Engineer: What is the target, and where is its site?

Analyst: It is a DUF5783 family protein from Halobacteria, possibly just one domain. The site is mostly helical, with a little loop and strand. The structures are models, and every statement about binding is a prediction drawn from them, not a measurement.

Engineer: The target sequence is: MATFDPEKFEDKYVHYFPELQRAYKNAFNRINEQYDSTLVHAIDQQVLNESEPFYEEGEFRIELPDDPYDRITGVVVEEEQFETVLEAHIEAIEAELERVFNI

The starting nanobody, our first template, is: EVQLVESGGGLVQAGGSLRLSCVASGIHGTMIFMAWYRQPPGNERDWVATILLGYSLYADSVKGRFTVSRDNAKNTLYLQMNSLEPEDTATYYCWDYFGDIWGQGTLVTVSS

With each chain numbered sequentially, what does T30G do?

Analyst: Predicted binding is reduced. The binder's Thr30, in CDR1, hydrogen-bonds to the target's Asp44, whereas the glycine variant cannot be placed reliably. Losing the side chain may remove an anchor and loosen the loop.

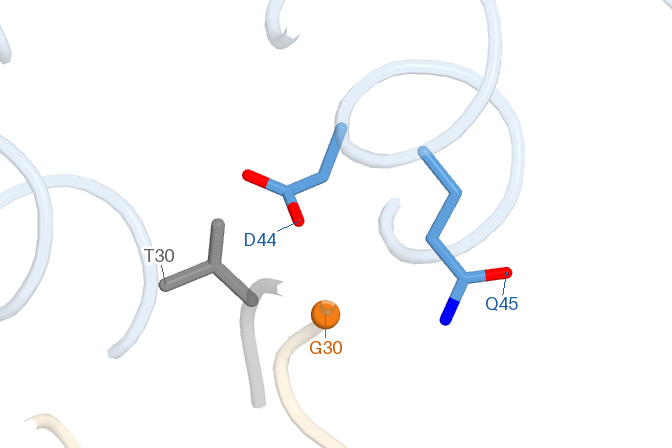
T30G overlaid on the earlier pose near Asp44 and Gln45, with old side chains gray, new ones orange and target residues blue. In every panel, a dashed line is a polar contact in that particular model; some don't hold up in repeat predictions, and the text doesn't count them.

Engineer: What about L57K in CDR2?

Analyst: It is predicted to be advantageous and becomes the template. Leu57 only grazes the target's Tyr13, and lysine finds no steady partner, so the benefit may be indirect. The binder's Ile27 now meets Thr38 and its Tyr55 meets Phe17, although its Phe98 loses a backbone hydrogen bond to Lys25.

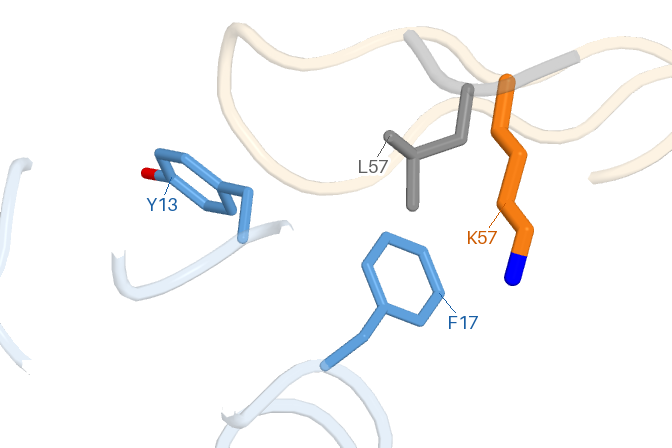
L57K beside the target's Tyr13 and Phe17.

Engineer: And T30Y/Y97E?

Analyst: The pair is predicted to be tolerated, with no clear gain, so the template stays. Tyr30 trades the Asp44 hydrogen bond for packing against the target's Phe28 and Asp44. In CDR3, Glu97 keeps tyrosine's contact with the target's Lys25 and adds a salt bridge, while the binder's Ile27 leaves Thr38. Gains and losses may cancel.

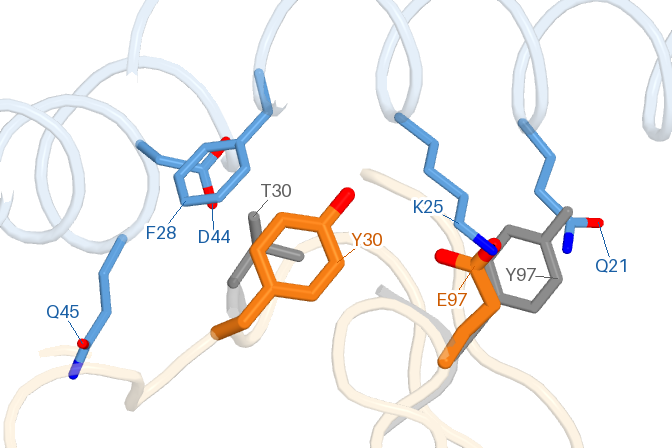
T30Y/Y97E near the target's Lys25, Phe28 and Asp44.

Engineer: How does I27Q/F33L fare in CDR1?

Analyst: It is computed to be unfavorable. Ile27 rests against the target's Thr38, whereas glutamine makes a backbone hydrogen bond to His41. Leu33 touches the target's Gln21, as phenylalanine does. Lost nonpolar packing could matter, but either replacement may be responsible.

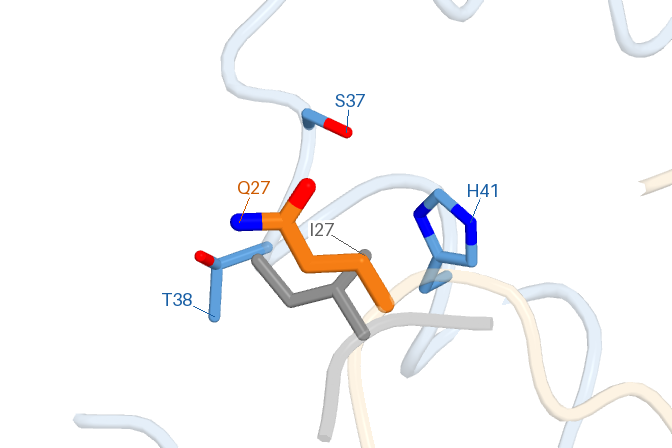
I27Q with the target's Ser37, Thr38 and His41.

Engineer: What happens with F33M/L53V?

Analyst: Predicted binding is greatly reduced, and no dependable pose emerges. In the template, Phe33 contacts the target's Gln21, and Leu53 in CDR2 lies against Tyr13, Tyr24 and Asn49. Valine may be too short to span them, though methionine could contribute.

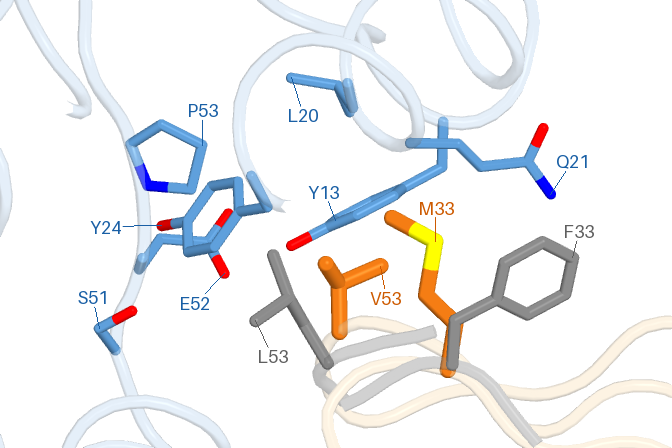
F33M/L53V overlaid on the earlier pose near the target's Tyr13, Gln21 and Tyr24.

Engineer: And G29R/Y55F?

Analyst: This design is predicted to be severely damaging, with an uncertain pose. Gly29 in CDR1 brushes the target's His41, while Tyr55 in CDR2 packs against Tyr13 and Phe17. Arginine adds bulk and charge, and phenylalanine removes a hydroxyl, but their effects cannot be separated.

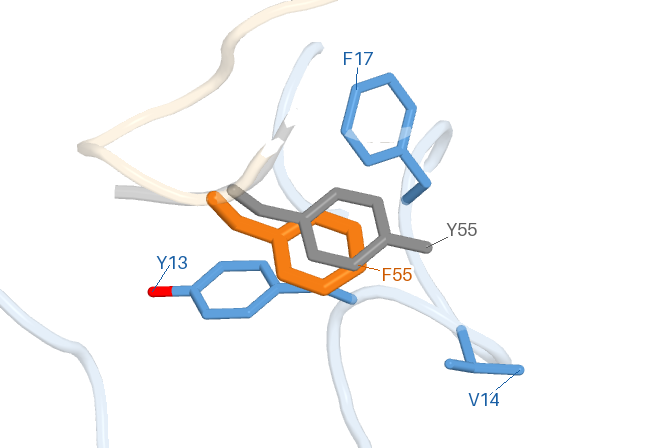
Y55F near the target's Tyr13, Val14 and Phe17.

Engineer: What does T30R/F33Q give?

Analyst: Predicted binding is reduced. Arg30 gives up threonine's hydrogen bond to the target's Asp44 and only skims Gln45, forming no salt bridge. Gln33 keeps the contact with Gln21. The binder's His28 gains a hydrogen bond to His41, apparently without making up the loss.

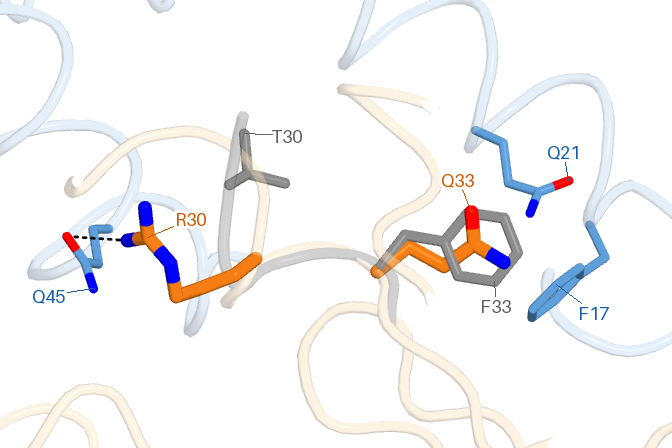
T30R/F33Q near the target's Gln21 and Gln45, with the old binder overlaid on the new pose.

Engineer: How about Y97H/F98H in CDR3?

Analyst: That is computed to be strongly unfavorable, and the binder has no convincing placement. The template's Tyr97 leans on the target's Lys25, and its Phe98 on Tyr24, Lys25 and Phe28. Smaller, more polar rings probably suit this largely nonpolar patch less well.

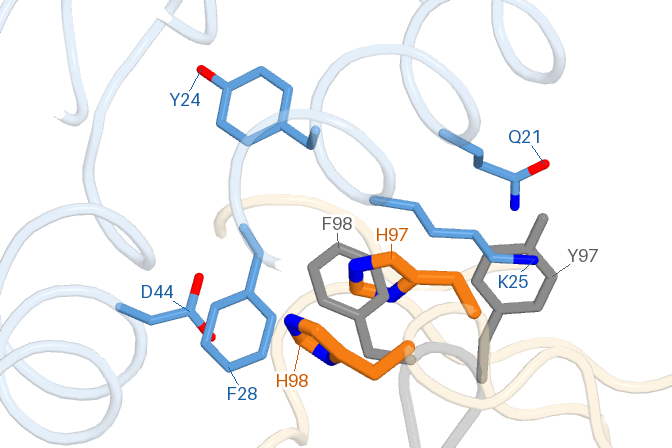
Y97H/F98H near the target's Tyr24, Lys25 and Phe28.

Engineer: And F33S/L52F?

Analyst: Predicted binding is greatly improved, making this the template. Ser33 hydrogen-bonds to the target's Gln21, where phenylalanine merely packs. In CDR2, Leu52 touches the target's Phe17 and Gln21, while Phe52 also reaches Tyr13, Leu20 and Tyr24. The small serine may make room for the new ring, though the credit belongs to the pair. The framework's Asn72 loses a hydrogen bond to Glu50.

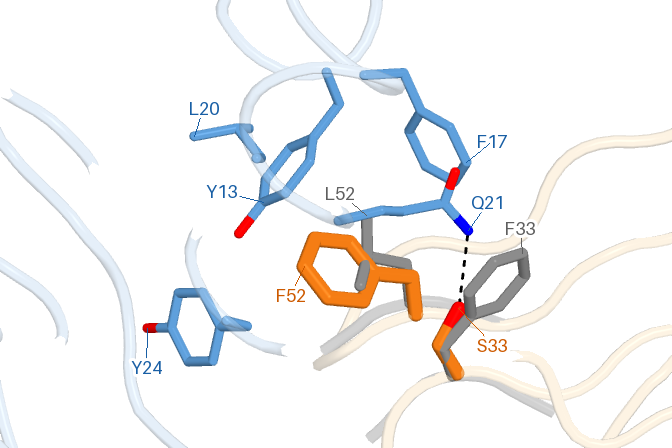
F33S/L52F among the target's Tyr13, Phe17, Leu20, Gln21 and Tyr24.

Engineer: What does Y97V do?

Analyst: It is predicted to be damaging. Tyr97 packs against the target's Gln21 and Lys25, with a backbone hydrogen bond to the latter. Valine hardly reaches Gln21, and the neighboring Phe98 loses the target's Phe28. A short, branched side chain seems to support CDR3 poorly.

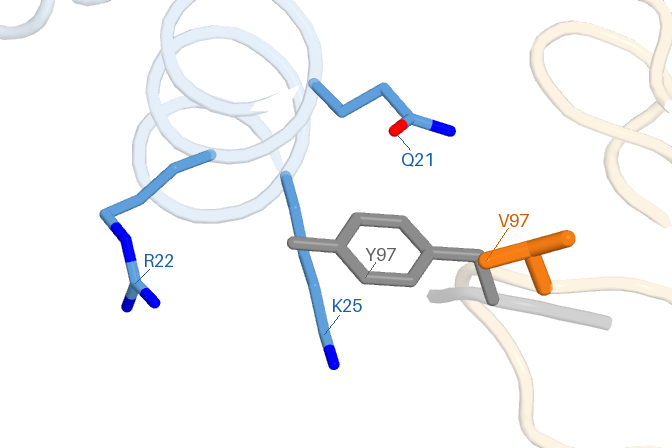
Y97V beside the target's Gln21, Arg22 and Lys25.

Engineer: What about S33G/K57A?

Analyst: Predicted binding is sharply reduced. Glycine loses serine's hydrogen bond to the target's Gln21. Lys57 packs against Phe17 in this template, but alanine barely reaches it. The binder's Thr30 also leaves Phe28, while its Tyr55 gains Val14. Either truncation could account for the drop.

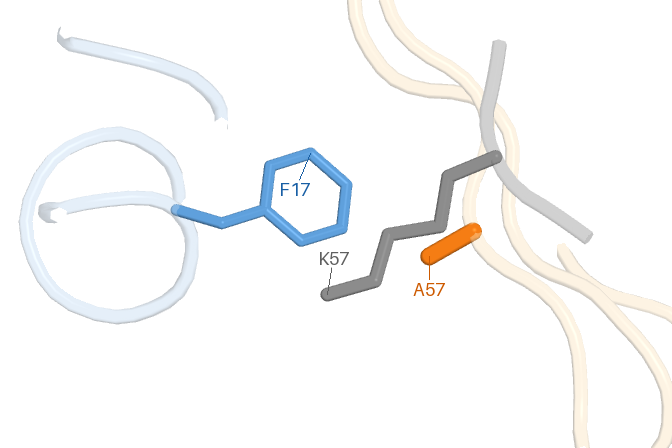
K57A next to the target's Phe17.

Engineer: And Y55L/Y97T?

Analyst: The pair is computed to be highly unfavorable. Leu55 keeps the target's Tyr13 but loses Phe17, and Thr97 loses Lys25 and only grazes Gln21. Despite new contacts elsewhere, the binder's Phe52 leaves Tyr24 and its Phe98 leaves Phe28. The tyrosines may help seat neighboring rings.

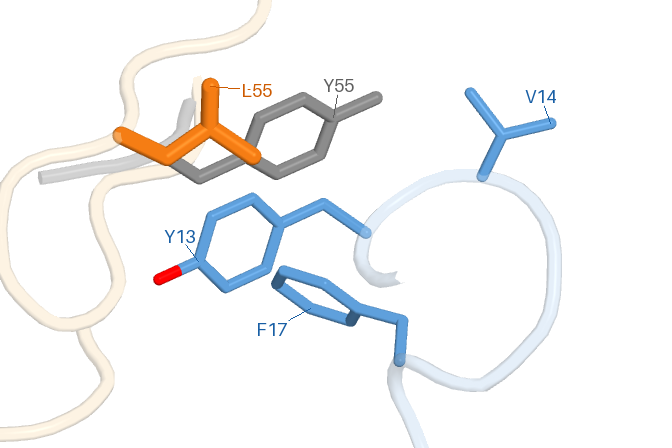
Y55L with the target's Tyr13, Val14 and Phe17.

Engineer: How does S33H fare?

Analyst: It is predicted to be very damaging. Histidine keeps the hydrogen bond to the target's Gln21 and adds packing there, while the binder's Lys57 loses Phe17. Those contacts hardly explain so large a drop, though crowding near the binder's Phe52 is plausible.

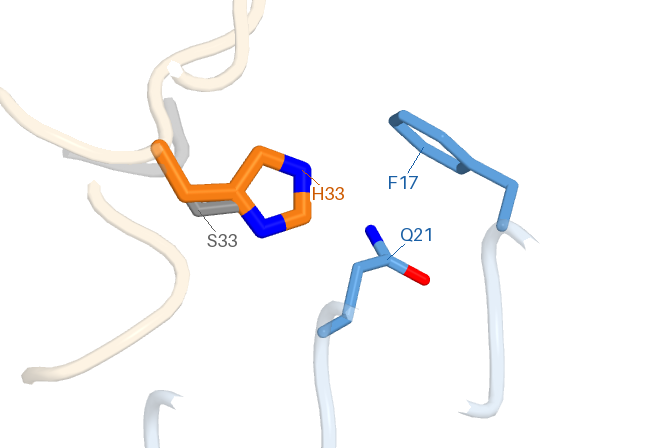
S33H near the target's Phe17 and Gln21.

Engineer: What comes of T50V/L53V in CDR2?

Analyst: Predicted binding is reduced. Val50 meets the target's Phe17 just as threonine does. Val53 keeps Asn49 and gains Ser51, but loses leucine's contacts with Tyr13 and Tyr24, again suggesting that reach matters. The binder's Lys57 also leaves Phe17, and its Asn72 loses a hydrogen bond to Asn49.

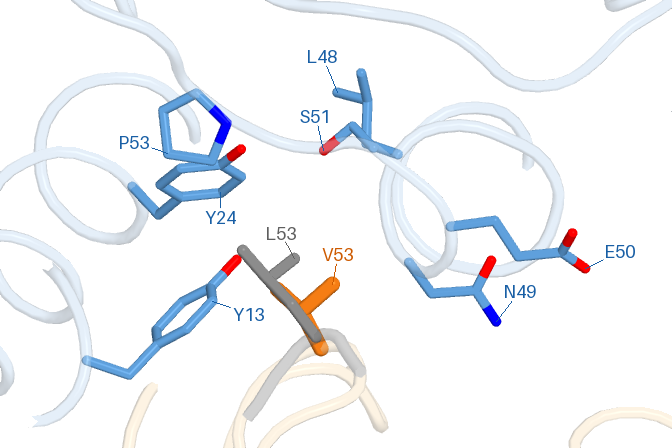
L53V near the target's Tyr13, Tyr24, Asn49 and Ser51.

Engineer: And G29V/Y97F?

Analyst: This design is computed to be favorable and becomes the template. Val29 retains glycine's backbone hydrogen bond to the target's Gln45, which the binder's Met31 now packs against. Phe97 keeps tyrosine's packing on Gln21 and Lys25, without the backbone bond. Valine may steady CDR1, but neither replacement is tested alone.

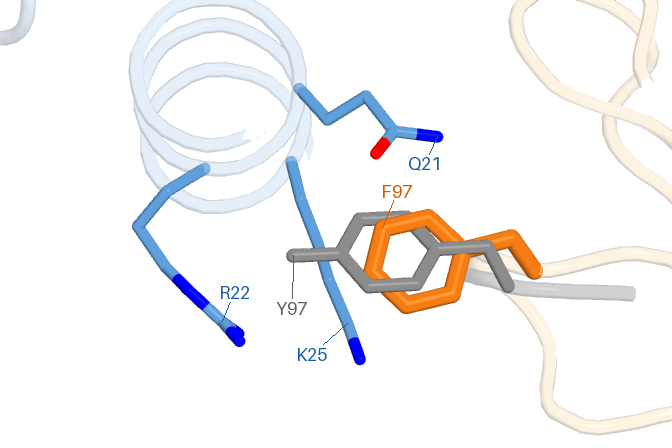
Y97F beside the target's Gln21, Arg22 and Lys25.

Engineer: What does F52I do?

Analyst: Predicted binding is greatly reduced. Isoleucine still touches the target's Tyr13, Phe17, Leu20 and Gln21, but misses Tyr24. This isolates position 52 and suggests that a broad aromatic ring fills the space better than a branched chain.

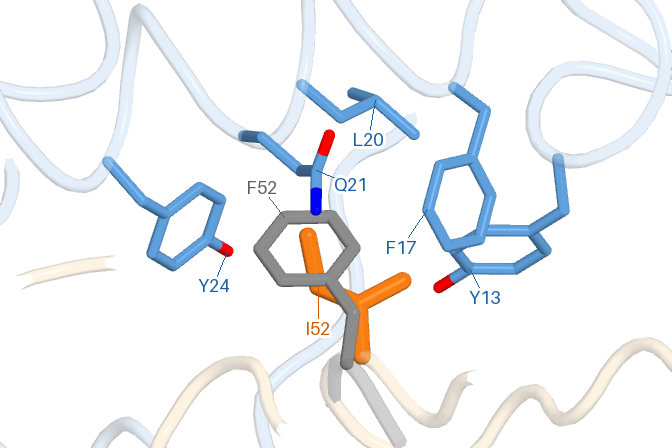
F52I among the target's Tyr13, Phe17, Leu20, Gln21 and Tyr24.

Engineer: How about I32V/L53G?

Analyst: It is predicted to be severely damaging. In CDR1, Val32 keeps the target's Tyr24, Leu48 and Asn49 but loses Asp44. Gly53 abandons Tyr13, Tyr24 and Pro53 and scarcely meets Asn49. Shortening both side chains probably leaves gaps in the interface.

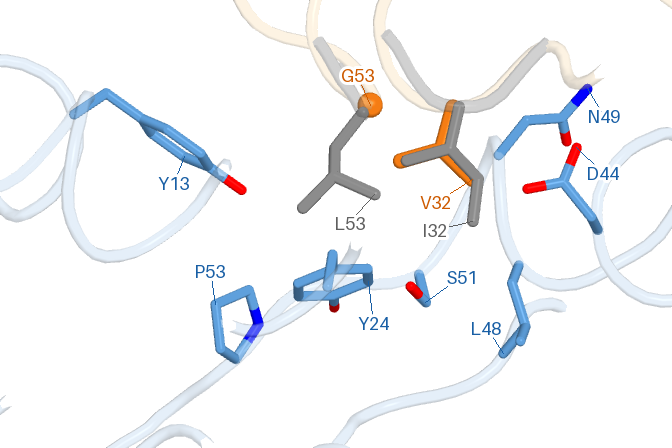
I32V/L53G near the target's Tyr13, Tyr24, Asp44 and Asn49.

Engineer: And H28E in CDR1?

Analyst: It is computed to be unfavorable. Histidine and glutamate both only brush the target's His41, so contacts do not explain the result. Added negative charge may suit this acidic target poorly.

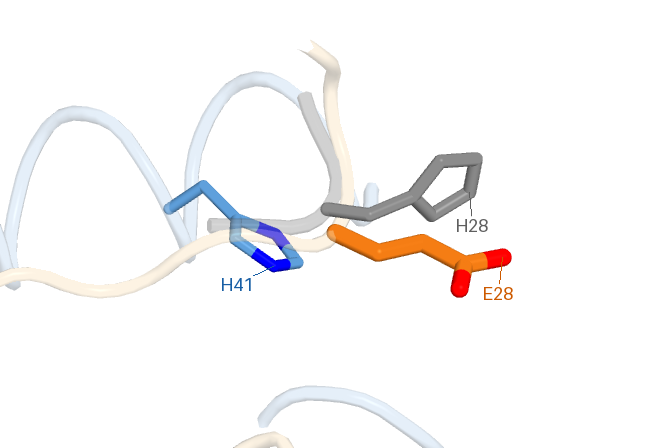
H28E next to the target's His41.

Engineer: Which design is best overall?

Analyst: The one carrying G29V/F33S/L52F/L57K/Y97F. Its predicted binding is greatly improved over the start, and its modeled interface is confident. Its sequence is: EVQLVESGGGLVQAGGSLRLSCVASGIHVTMISMAWYRQPPGNERDWVATIFLGYSKYADSVKGRFTVSRDNAKNTLYLQMNSLEPEDTATYYCWDFFGDIWGQGTLVTVSS

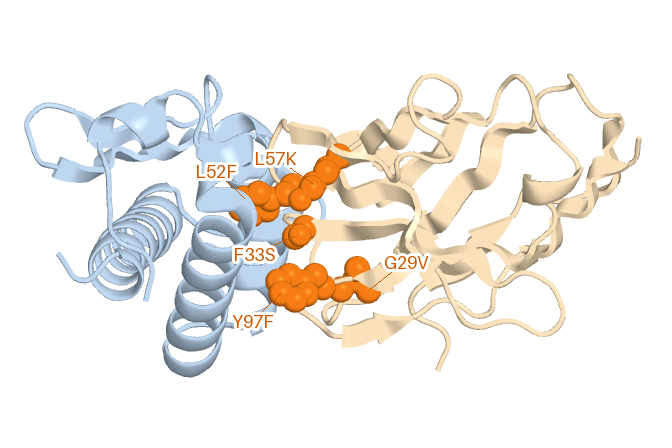
The final complex, with the target pale blue, the binder pale orange and side chains that differ from the start as orange spheres.

Engineer: What does this target want from a binder?

Analyst: The predictions favor filling the surface around the target's Tyr13, Phe17, Leu20 and Tyr24 with an aromatic Phe52, flanked by the binder's Ile32, Leu53 and Tyr55. They favor a small, polar Ser33 facing the target's Gln21, and phenylalanines at binder positions 97 and 98 covering Gln21, Tyr24, Lys25 and Phe28. Lysine is preferred to leucine at binder position 57.

In the model, the CDR1 backbone hydrogen-bonds to the target's His41, Asp44 and Gln45, with the binder's Thr30 against Phe28 and Asp44. The framework's Arg70, Asn72 and Asn75 add polar contacts around Gln45, Asn49 and Glu50.

The predictions argue against glutamate at binder position 28, glycine at 30, histidine at 33, isoleucine at 52 and valine at 97. Shortening Leu53 also looks risky, although it is only ever changed alongside another residue.